# Nanobody variants against a Streptomyces acyl carrier protein

Target, acyl carrier protein from Streptomyces: MPAGPQLIRDGVLRLIVASHEGEISVQDVEAQGGVLEAVNYTSLSYIRLLDAIENEFGVYLDADEGGEALGTVDGIVTAVLAELGSDAA

Starting nanobody binder, numbered sequentially along the chain: EVQLVESGGGLVQPGRSLTLSCAASGFSVSTSLMGWYRQAPGKQRELVAAIEGERTVYADSVKGRFTISRDNAKNSIYLQMNSLRPEDTALYYCARHTGIPFRMSIVWGQGTQVTVSS

Folding the sequences together gives this model.
């Protein structure tokens, strides 16, 4: 089921918070410009996050190809939208 | 030289169990983020489980049924797969992750086939 860009962004933020090993908030993430390295994401949490996003939206995110783009909220949202668009278009 | 050799795959009936093994050489599994991934026909490779130190993560679809473990003395990791289902049918890969978050590189084994079918 496709969702609007804002709903995707909200979902991505929720999963970022849920997948983090510490206690962070959406506000903490946004205060850091949406940069996941700035909120101390570990490699293990990052792998968990990508899996959670793939399951939530029914998409595939390639950590090897996505690189630094998948280290930010906006980059992840862009990647999700691209996957949903290519599937729908 | 880094090598990952998977074994233990096979054909099993639904509800049965298998244990996959991955023998590593050229590095120590004890200090590495190690994982199991799988790729079903017509699908992308997906995470199954990962282990780093004493921490583990699992894909939702296998949580409670699969267990990743590590034997540092044998420099190996394992995947205990219980209550197997037809949708677990896939080529299973052992993986070593290097680098930092958002800039990781993955070294893959050749894979071992698991087929769950009546």
């Amino acid at each position: 089921m496709p969702a609007g860009p804002q709903l995707i962004r909200d979902g991505v933020l929720r999963l970022i918070v849920a997948s983090h090993e510490g206690e962070i908030s959406v506000q903490d993430v946004e205060a850091q410009g949406g940069v996941l390295e700035a909120v101390n994401y570990t490699s293990l949490s990052y792998i968990r996050l990508l899996d959670a996003i793939e399951n939530e939206f029914g998409v595939y995110l390639d950590a090897d190809e996505g690189g630094e783009a998948l280290g930010t909220v906006d980059g992840i949202v862009t990647a999700v939208l691209a996957e949903l668009g290519s599937d729908a278009a | 030289e880094v090598q990952l050799v998977e074994s233990g795959g096979g054909l099993v009936q639904p509800g049965r169990s298998l244990t996959l093994s991955c023998a590593a050489s050229g590095f120590s599994v004890s200090t590495s983020l190690m994982g199991w991934y799988r790729q079903a026909p017509g699908k992308q490779r997906e995470l199954v489980a990962a282990i780093e130190g004493e921490r583990t993560v699992y894909a939702d679809s296998v949580k409670g049924r699969f267990t990743i473990s590590r034997d540092n003395a044998k420099n190996s990791i394992y995947l205990q797969m219980n209550s197997l289902r037809p949708e677990d049918t896939a080529l299973y890969y052992c993986a070593r992750h290097t680098g930092i978050p958002f800039r990781m590189s993955i070294v893959w084994g050749q894979g071992t086939q698991v087929t769950v079918s009546s």

All structures and binding effects described here are computed predictions rather than laboratory measurements.

Step 1. Assuming the binder acquires p.Ile100Leu, the complex is predicted to be about as stable as before. Either isomer at this CDR3 position only grazes target Ser43, so the branching probably matters little. The starting design remains the parent, meaning the best design so far, on which the next edit is made.

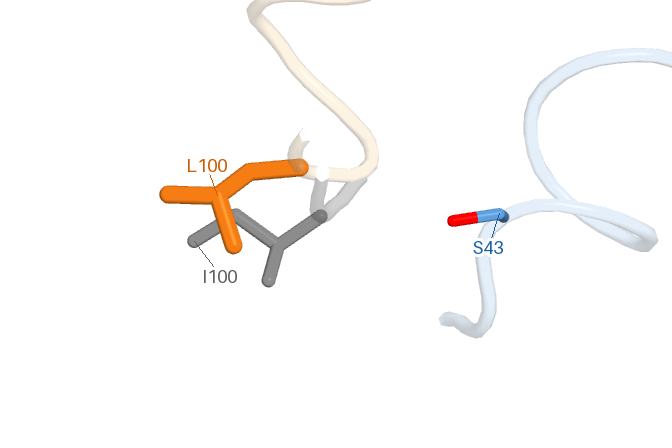
Close-up of p.Ile100Leu, with the old side chain in gray, the new one in orange and target Ser43 in blue. The close-ups each come from a single predicted structure, whose polar contacts are dashed; the text counts only contacts that most of the models share.

Step 2. The complex bearing p.Arg103Gln is modelled as about as tight as the parent's. In CDR3, Arg103 forms a salt bridge with target Glu68, whereas glutamine lies against the same residue and donates a hydrogen bond. A neutral polar contact seems able to replace the charge pair here. The parent is unchanged.

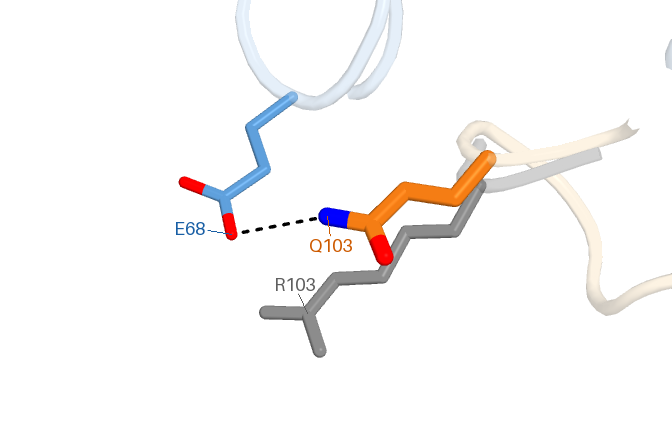
The edit p.Arg103Gln beside target Glu68.

Step 3. In the presence of p.Leu33Phe/p.Arg55Lys/p.Arg103Leu, predicted binding is diminished. In the parent, CDR1 Leu33 rests on target Ser43, Leu44 and Ile47, while binder Arg55 and Arg103 pair with target Glu21 and Glu68, respectively. The variant cannot be placed reliably, so its contacts offer no explanation. Crowding by the ring and loss of a polar partner for Glu68 are both possible. The edits are dropped.

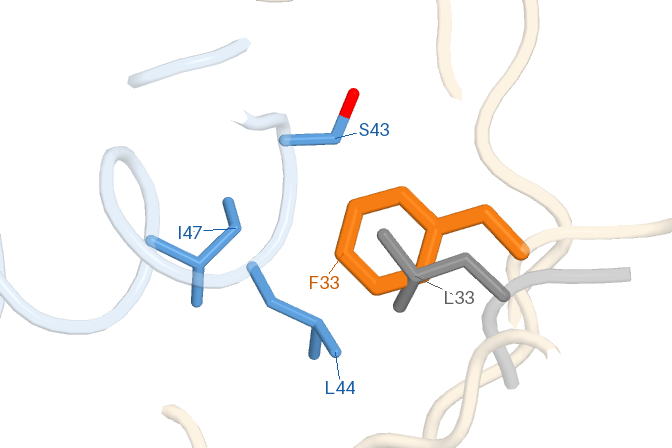
The edit p.Leu33Phe with target Ser43, Leu44 and Ile47.

Step 4. With p.Gly99Ile in place, the target is predicted to be engaged better than by the parent. CDR3 Gly99 hardly reaches target Ser43, but isoleucine lies against both Ser43 and Tyr46, plausibly filling space along that helix. Binder Gln44 also gains hydrogen bonds to the backbone of target Glu54 and Val59, although binder Pro101 and Arg103 lose some packing. This variant becomes the parent.

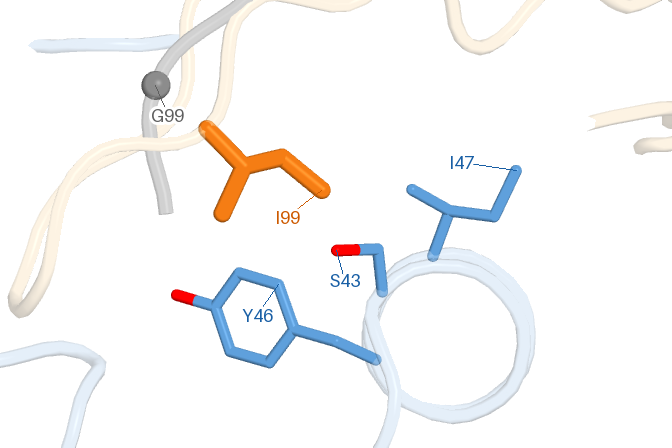
The edit p.Gly99Ile with target Ser43, Tyr46 and Ile47, the old binder superimposed on the new pose.

Step 5. Benchmarked against the parent, p.Leu33Phe/p.Thr56Tyr/p.His97Leu ranks far lower for predicted binding. Binder Leu33 and CDR3 His97 both touch target Ile47 in the parent, and CDR2 Thr56 skims target Leu44. No dependable model of the new complex emerges. Phe33 has now appeared in two such variants, which suggests that the ring is too bulky, but neither isolates it. The parent stays.

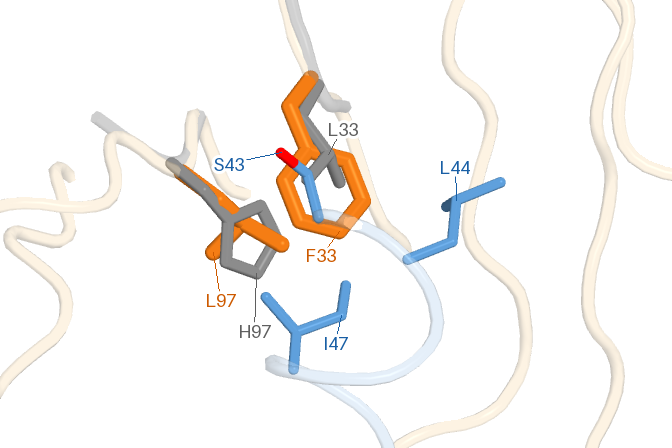
The edits p.Leu33Phe/p.His97Leu near target Ser43, Leu44 and Ile47, the variant superimposed on the earlier pose.

Step 6. The expected effect of p.Leu33Ile on affinity is essentially none. Binder Leu33 spans target Ser43, Leu44 and Ile47, while isoleucine, which branches closer to the backbone, keeps only Ile47. Binder Ile99 now reaches target Ile47 too, perhaps making up the difference. The edit is not retained.

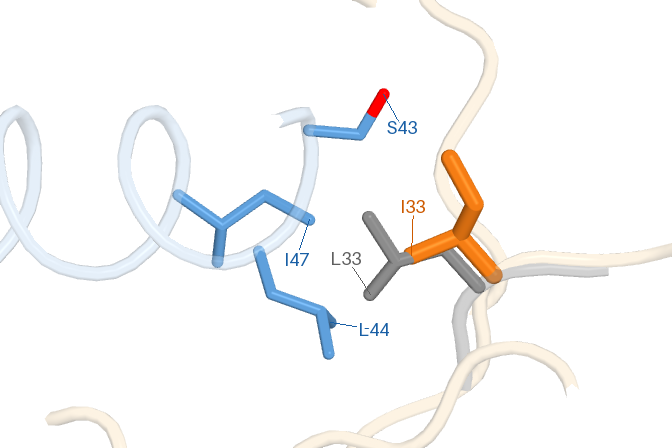
The edit p.Leu33Ile beside target Ser43, Leu44 and Ile47.

Step 7. If the binder acquires p.Val57Ile/p.Ile99Val, the complex is predicted to be more stable. In CDR2, Ile57 covers target Leu44 and Arg48 as valine does, with an extra carbon to bury. Binder Val99 keeps target Ser43 but lets go of Tyr46. Meanwhile binder Met104 gains contact with target Ile47, and binder Leu47 leaves target Arg48. The nonpolar surfaces may fit better overall, though this step cannot divide the credit. Both edits pass into the parent.

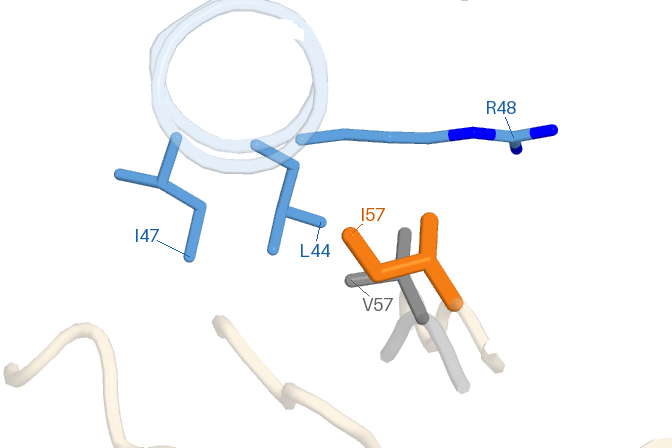
The edit p.Val57Ile with target Leu44, Ile47 and Arg48.

Step 8. The complex bearing p.Arg55Lys/p.Arg103Asn is computed to be looser than the parent's. In CDR2, lysine preserves the salt bridge to target Glu21 and the contact with Leu44. Binder Arg103, in this parent, hydrogen-bonds to the backbone of target Gly67 and leans on Ala69, whereas the shorter asparagine only brushes target Tyr46 and Gly67. Lost reach at 103 is thus a plausible cause. Neither edit is kept.

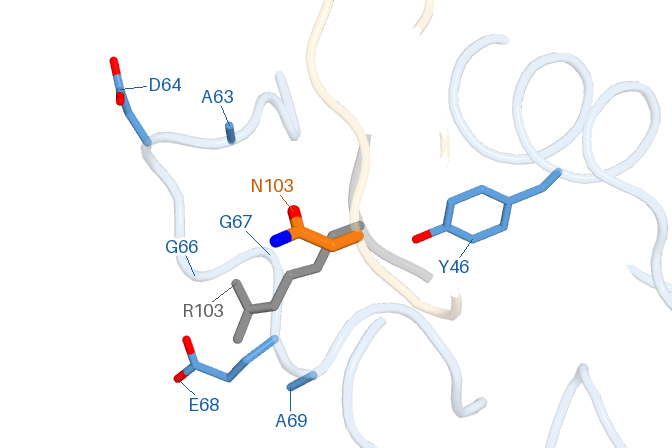
The edit p.Arg103Asn among target residues including Tyr46, Gly67, Glu68 and Ala69.

Step 9. In the presence of p.Glu52Ser/p.Arg103Asn, modelled binding is greatly diminished. CDR2 position 52 touches target Leu44 with either side chain. Binder Asn103 meets target Gly67 without arginine's hydrogen bond, and binder Met104 loses target Leu50. The drop is larger than in step 8, so shortening residue 52 may carry its own cost, although the contacts do not show why. The parent stands.

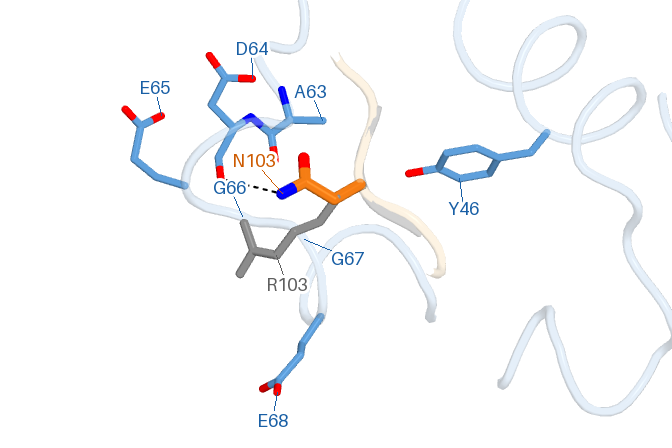
The edit p.Arg103Asn with target Tyr46 and the stretch from Ala63 to Glu68.

Step 10. With p.Val99Ile in place, the target is predicted to be engaged worse than by the parent. Isoleucine adds target Tyr46 to valine's contact with Ser43, but binder Phe102 loses target Glu37 and binder Met104 loses target Ile47. This single edit shows that the predictions prefer valine in this background, possibly because the larger residue displaces its CDR3 neighbours. Val99 stays.

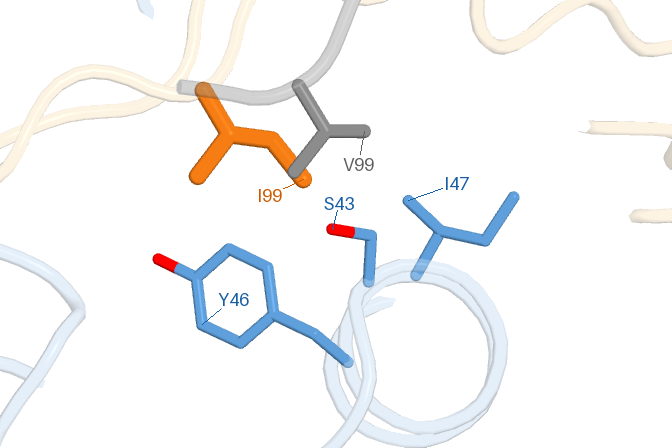
The edit p.Val99Ile beside target Ser43, Tyr46 and Ile47.

Step 11. Compared with the parent, p.Arg55Thr/p.Val99Arg/p.Met104Lys ranks far lower for computed binding. Binder Thr55 loses the salt bridge to target Glu21, and Arg99 finds no lasting partner. The parent's Met104 lies on target Ile47 and Leu50 and pairs its backbone with those of Ala63 and Asp64; lysine holds only Asp64. The binder shifts, and its Gln44 loses contacts. Placing charges against a nonpolar patch probably contributes, and the edits are discarded.

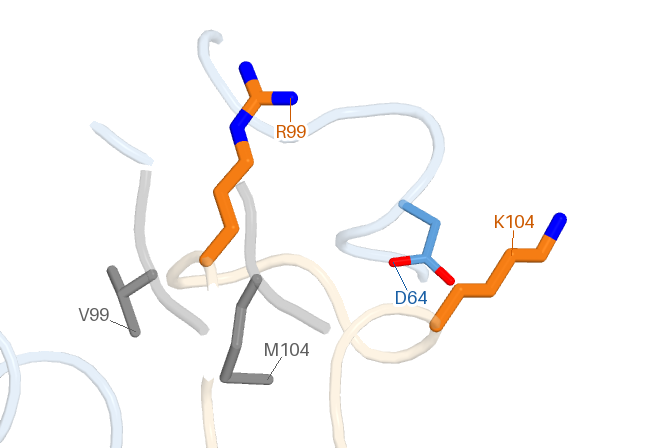
The edits p.Val99Arg/p.Met104Lys with target Asp64, the old binder superimposed on the new pose.

Step 12. For p.Ile57Met, no appreciable effect on affinity is expected. Methionine covers target Leu44 and Arg48 just as isoleucine does, while binder Glu52 slips off Leu44. The site seems to accept a flexible nonpolar chain as readily as a branched one. The parent keeps Ile57.

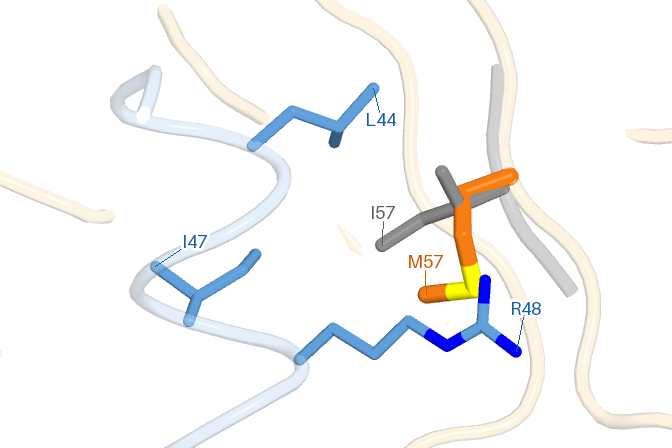
The edit p.Ile57Met with target Leu44, Ile47 and Arg48.

Step 13. Assuming the binder takes on p.Ile57Val/p.Arg103Tyr/p.Ser105Met, the complex is predicted to be less stable. Binder Val57 still meets target Leu44 and Arg48. Binder Tyr103 rests on target Asp64 but gives up the hydrogen bond to Gly67, and CDR3 position 105 scarcely reaches Asp64 before or after. The missing bond and the smaller residue at 57 could each contribute. The parent is retained.

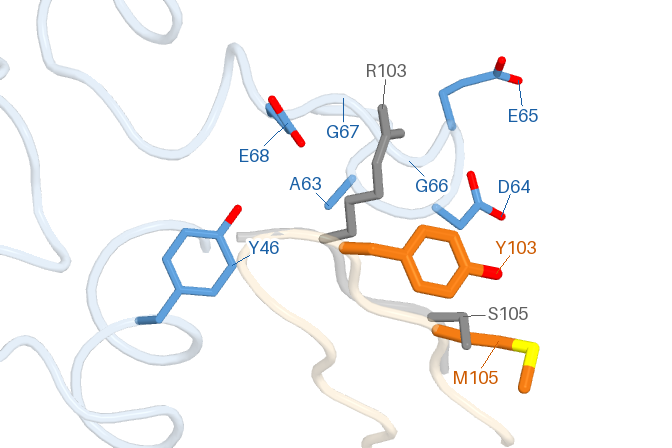
The edits p.Arg103Tyr/p.Ser105Met near target Tyr46 and Ala63 through Glu68.

Step 14. The complex bearing p.Val99Lys/p.Phe102Leu is modelled as far looser than the parent's. CDR3 Phe102 nestles among target Leu36, Glu37, Tyr41, Tyr46 and Gly71, its backbone hydrogen-bonded to Tyr46 and Leu70. Leucine leaves this pocket and touches only target Ala63. Binder Lys99 makes no persistent contact, and framework Arg45 loses its backbone hydrogen bonds to target Asn55 and Tyr60. Both the vacated pocket and the charge at 99 are plausible causes. Neither edit goes forward.

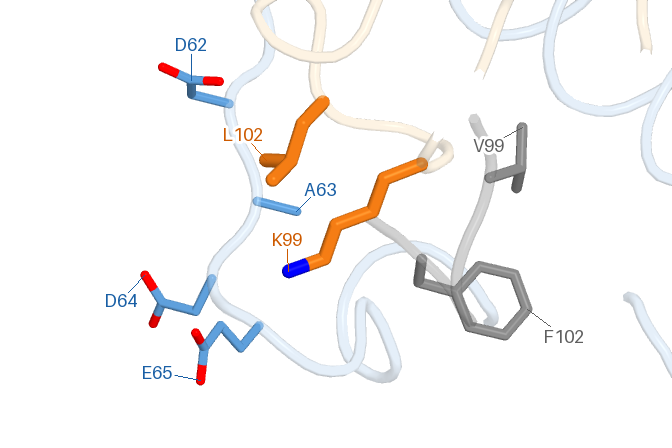
The edits p.Val99Lys/p.Phe102Leu with target Asp62 through Glu65, the old binder superimposed on the new pose.

Step 15. In the presence of p.Glu52Met/p.Met104Ile, predicted binding is reduced. Binder Met52 keeps glutamate's contact with target Leu44. Binder Ile104 still covers target Ile47 and Leu50 and touches Ala63, but the backbone pairing with Ala63 and Asp64 disappears. Branching near the main chain may hinder that pairing, which would make shape as important here as hydrophobicity. The parent is unchanged.

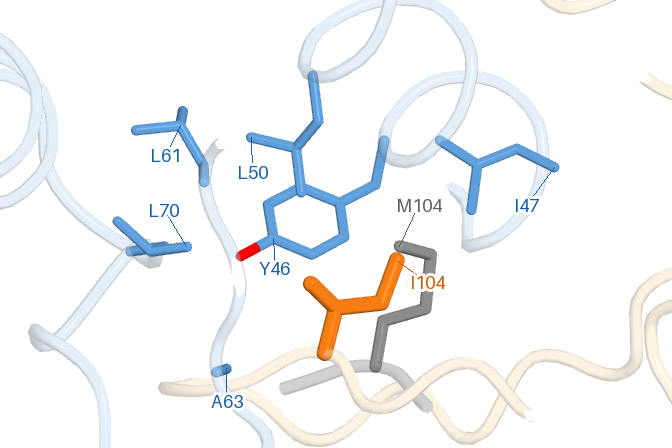
The edit p.Met104Ile among target residues including Ile47, Leu50 and Ala63.

Step 16. With p.Leu33Ile/p.Val99Ile/p.Pro101Arg in place, the target is predicted to be engaged better than by the parent. CDR3 Pro101 has no stable partner, whereas arginine forms a salt bridge with target Glu68. Binder Ile33 draws back from target Ser43, Leu44 and Ile47, while binder Ile99 spreads from Ser43 onto Tyr46 and Ile47. Binder Met104 loses its contacts with target Ile47 and Leu50. Alone, Ile33 is neutral in step 6 and Ile99 unfavorable in step 10, so the new charge pair is an attractive explanation, though the edits may cooperate. All three are carried forward.

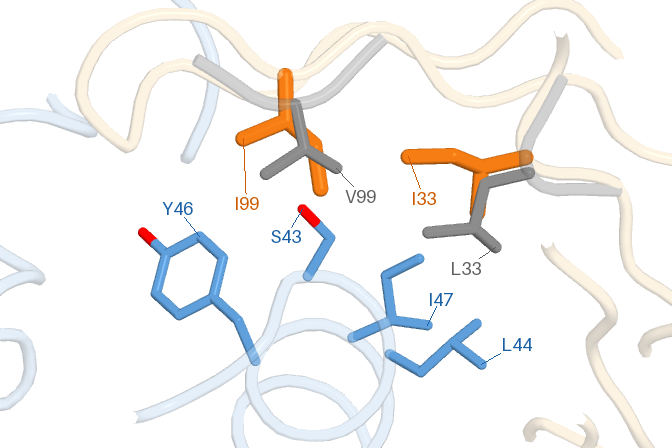
The edits p.Leu33Ile/p.Val99Ile with target Ser43, Leu44, Tyr46 and Ile47.

Step 17. Set against the parent, p.Ala50Arg/p.Phe102Leu/p.Ser105Asn ranks far lower for predicted binding. In the parent, CDR2 Ala50 just reaches target Leu44, binder Ser105 skims target Asp64, and binder Phe102 fills its pocket. The variant has no trustworthy placement, so any reason is tentative: the aromatic ring is again missing, and arginine may not fit where alanine sits. The edits are dropped.

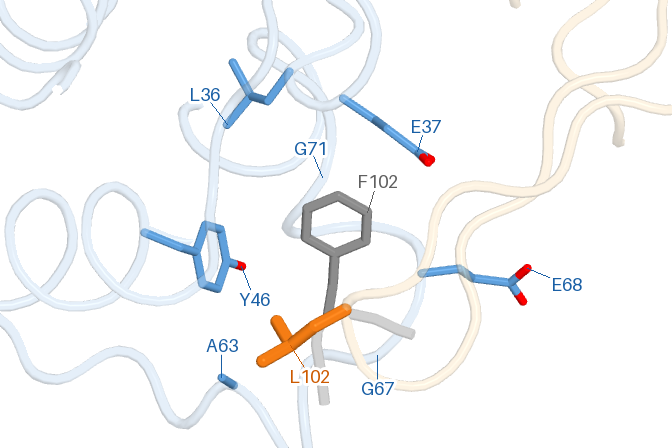
The edit p.Phe102Leu among target residues including Leu36, Glu37, Tyr46 and Gly71.

Step 18. The expected effect of p.Ile57Val/p.His97Phe/p.Phe102Ser on affinity is detrimental. Binder Val57 keeps target Leu44 but loses Arg48, and either ring at 97 touches target Ile47. Binder Ser102 retains the backbone hydrogen bond to target Tyr46 but none of phenylalanine's packing, probably a substantial part of the cost. Binder Arg101 also loses its salt bridge, although Arg45 gains one with target Glu54. The parent stays.

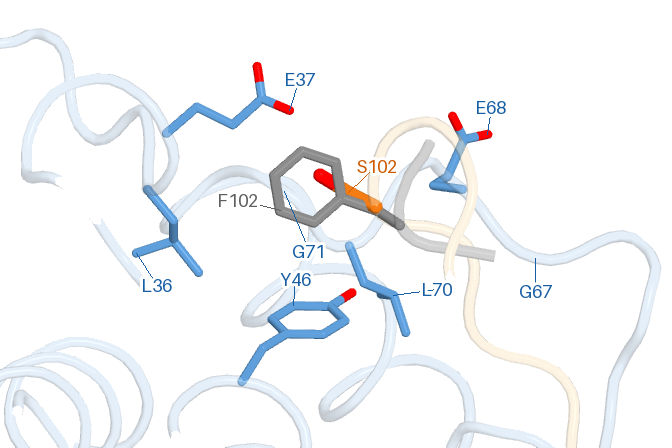
The edit p.Phe102Ser among target residues including Leu36, Glu37, Tyr46 and Gly71.

The best design overall comes from step 16. It differs from the start by p.Leu33Ile/p.Val57Ile/p.Gly99Ile/p.Pro101Arg, ranks far above it for predicted binding, and has a confidently modelled interface.

Its sequence is: EVQLVESGGGLVQPGRSLTLSCAASGFSVSTSIMGWYRQAPGKQRELVAAIEGERTIYADSVKGRFTISRDNAKNSIYLQMNSLRPEDTALYYCARHTIIRFRMSIVWGQGTQVTVSS

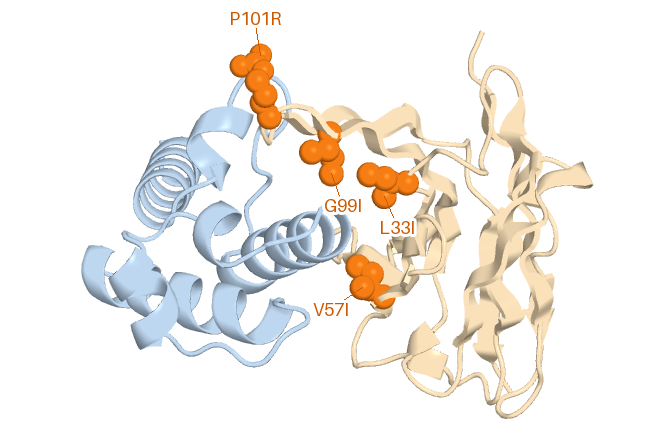
The whole final complex, with the target in pale blue, the binder in pale orange and the side chains that differ from the start as orange spheres.

The predictions favor a binder that covers the target helix bearing Ser43, Leu44, Tyr46, Ile47 and Arg48 with medium-sized nonpolar side chains. Binder position 99 suits isoleucine or valine, the preference perhaps depending on its neighbours. Position 57 accepts isoleucine or methionine, and 33 leucine or isoleucine. Beside this patch, the models favor phenylalanine at 102, in the pocket around target Leu36, Glu37, Tyr46 and Gly71, and unbranched methionine at 104, whose backbone pairs with target Ala63 and Asp64.

Around that core, they favor long, positively charged side chains facing the target's acidic groups: binder Arg55 with target Glu21, Arg101 with Glu68, and Arg103 along Asp64, Gly67 and Glu68, although glutamine serves as well at 103 in the starting design. Framework Gln44, Arg45 and Leu47 add hydrogen bonds and packing, mainly between target Asp51 and Tyr60.

The disfavored variants carry phenylalanine at binder position 33, a positive charge at 99 or 104, isoleucine at 104, leucine or serine at 102, or asparagine, leucine or tyrosine at 103. Each of these appears only alongside other edits, so they are best treated as risks to avoid whose individual costs remain uncertain.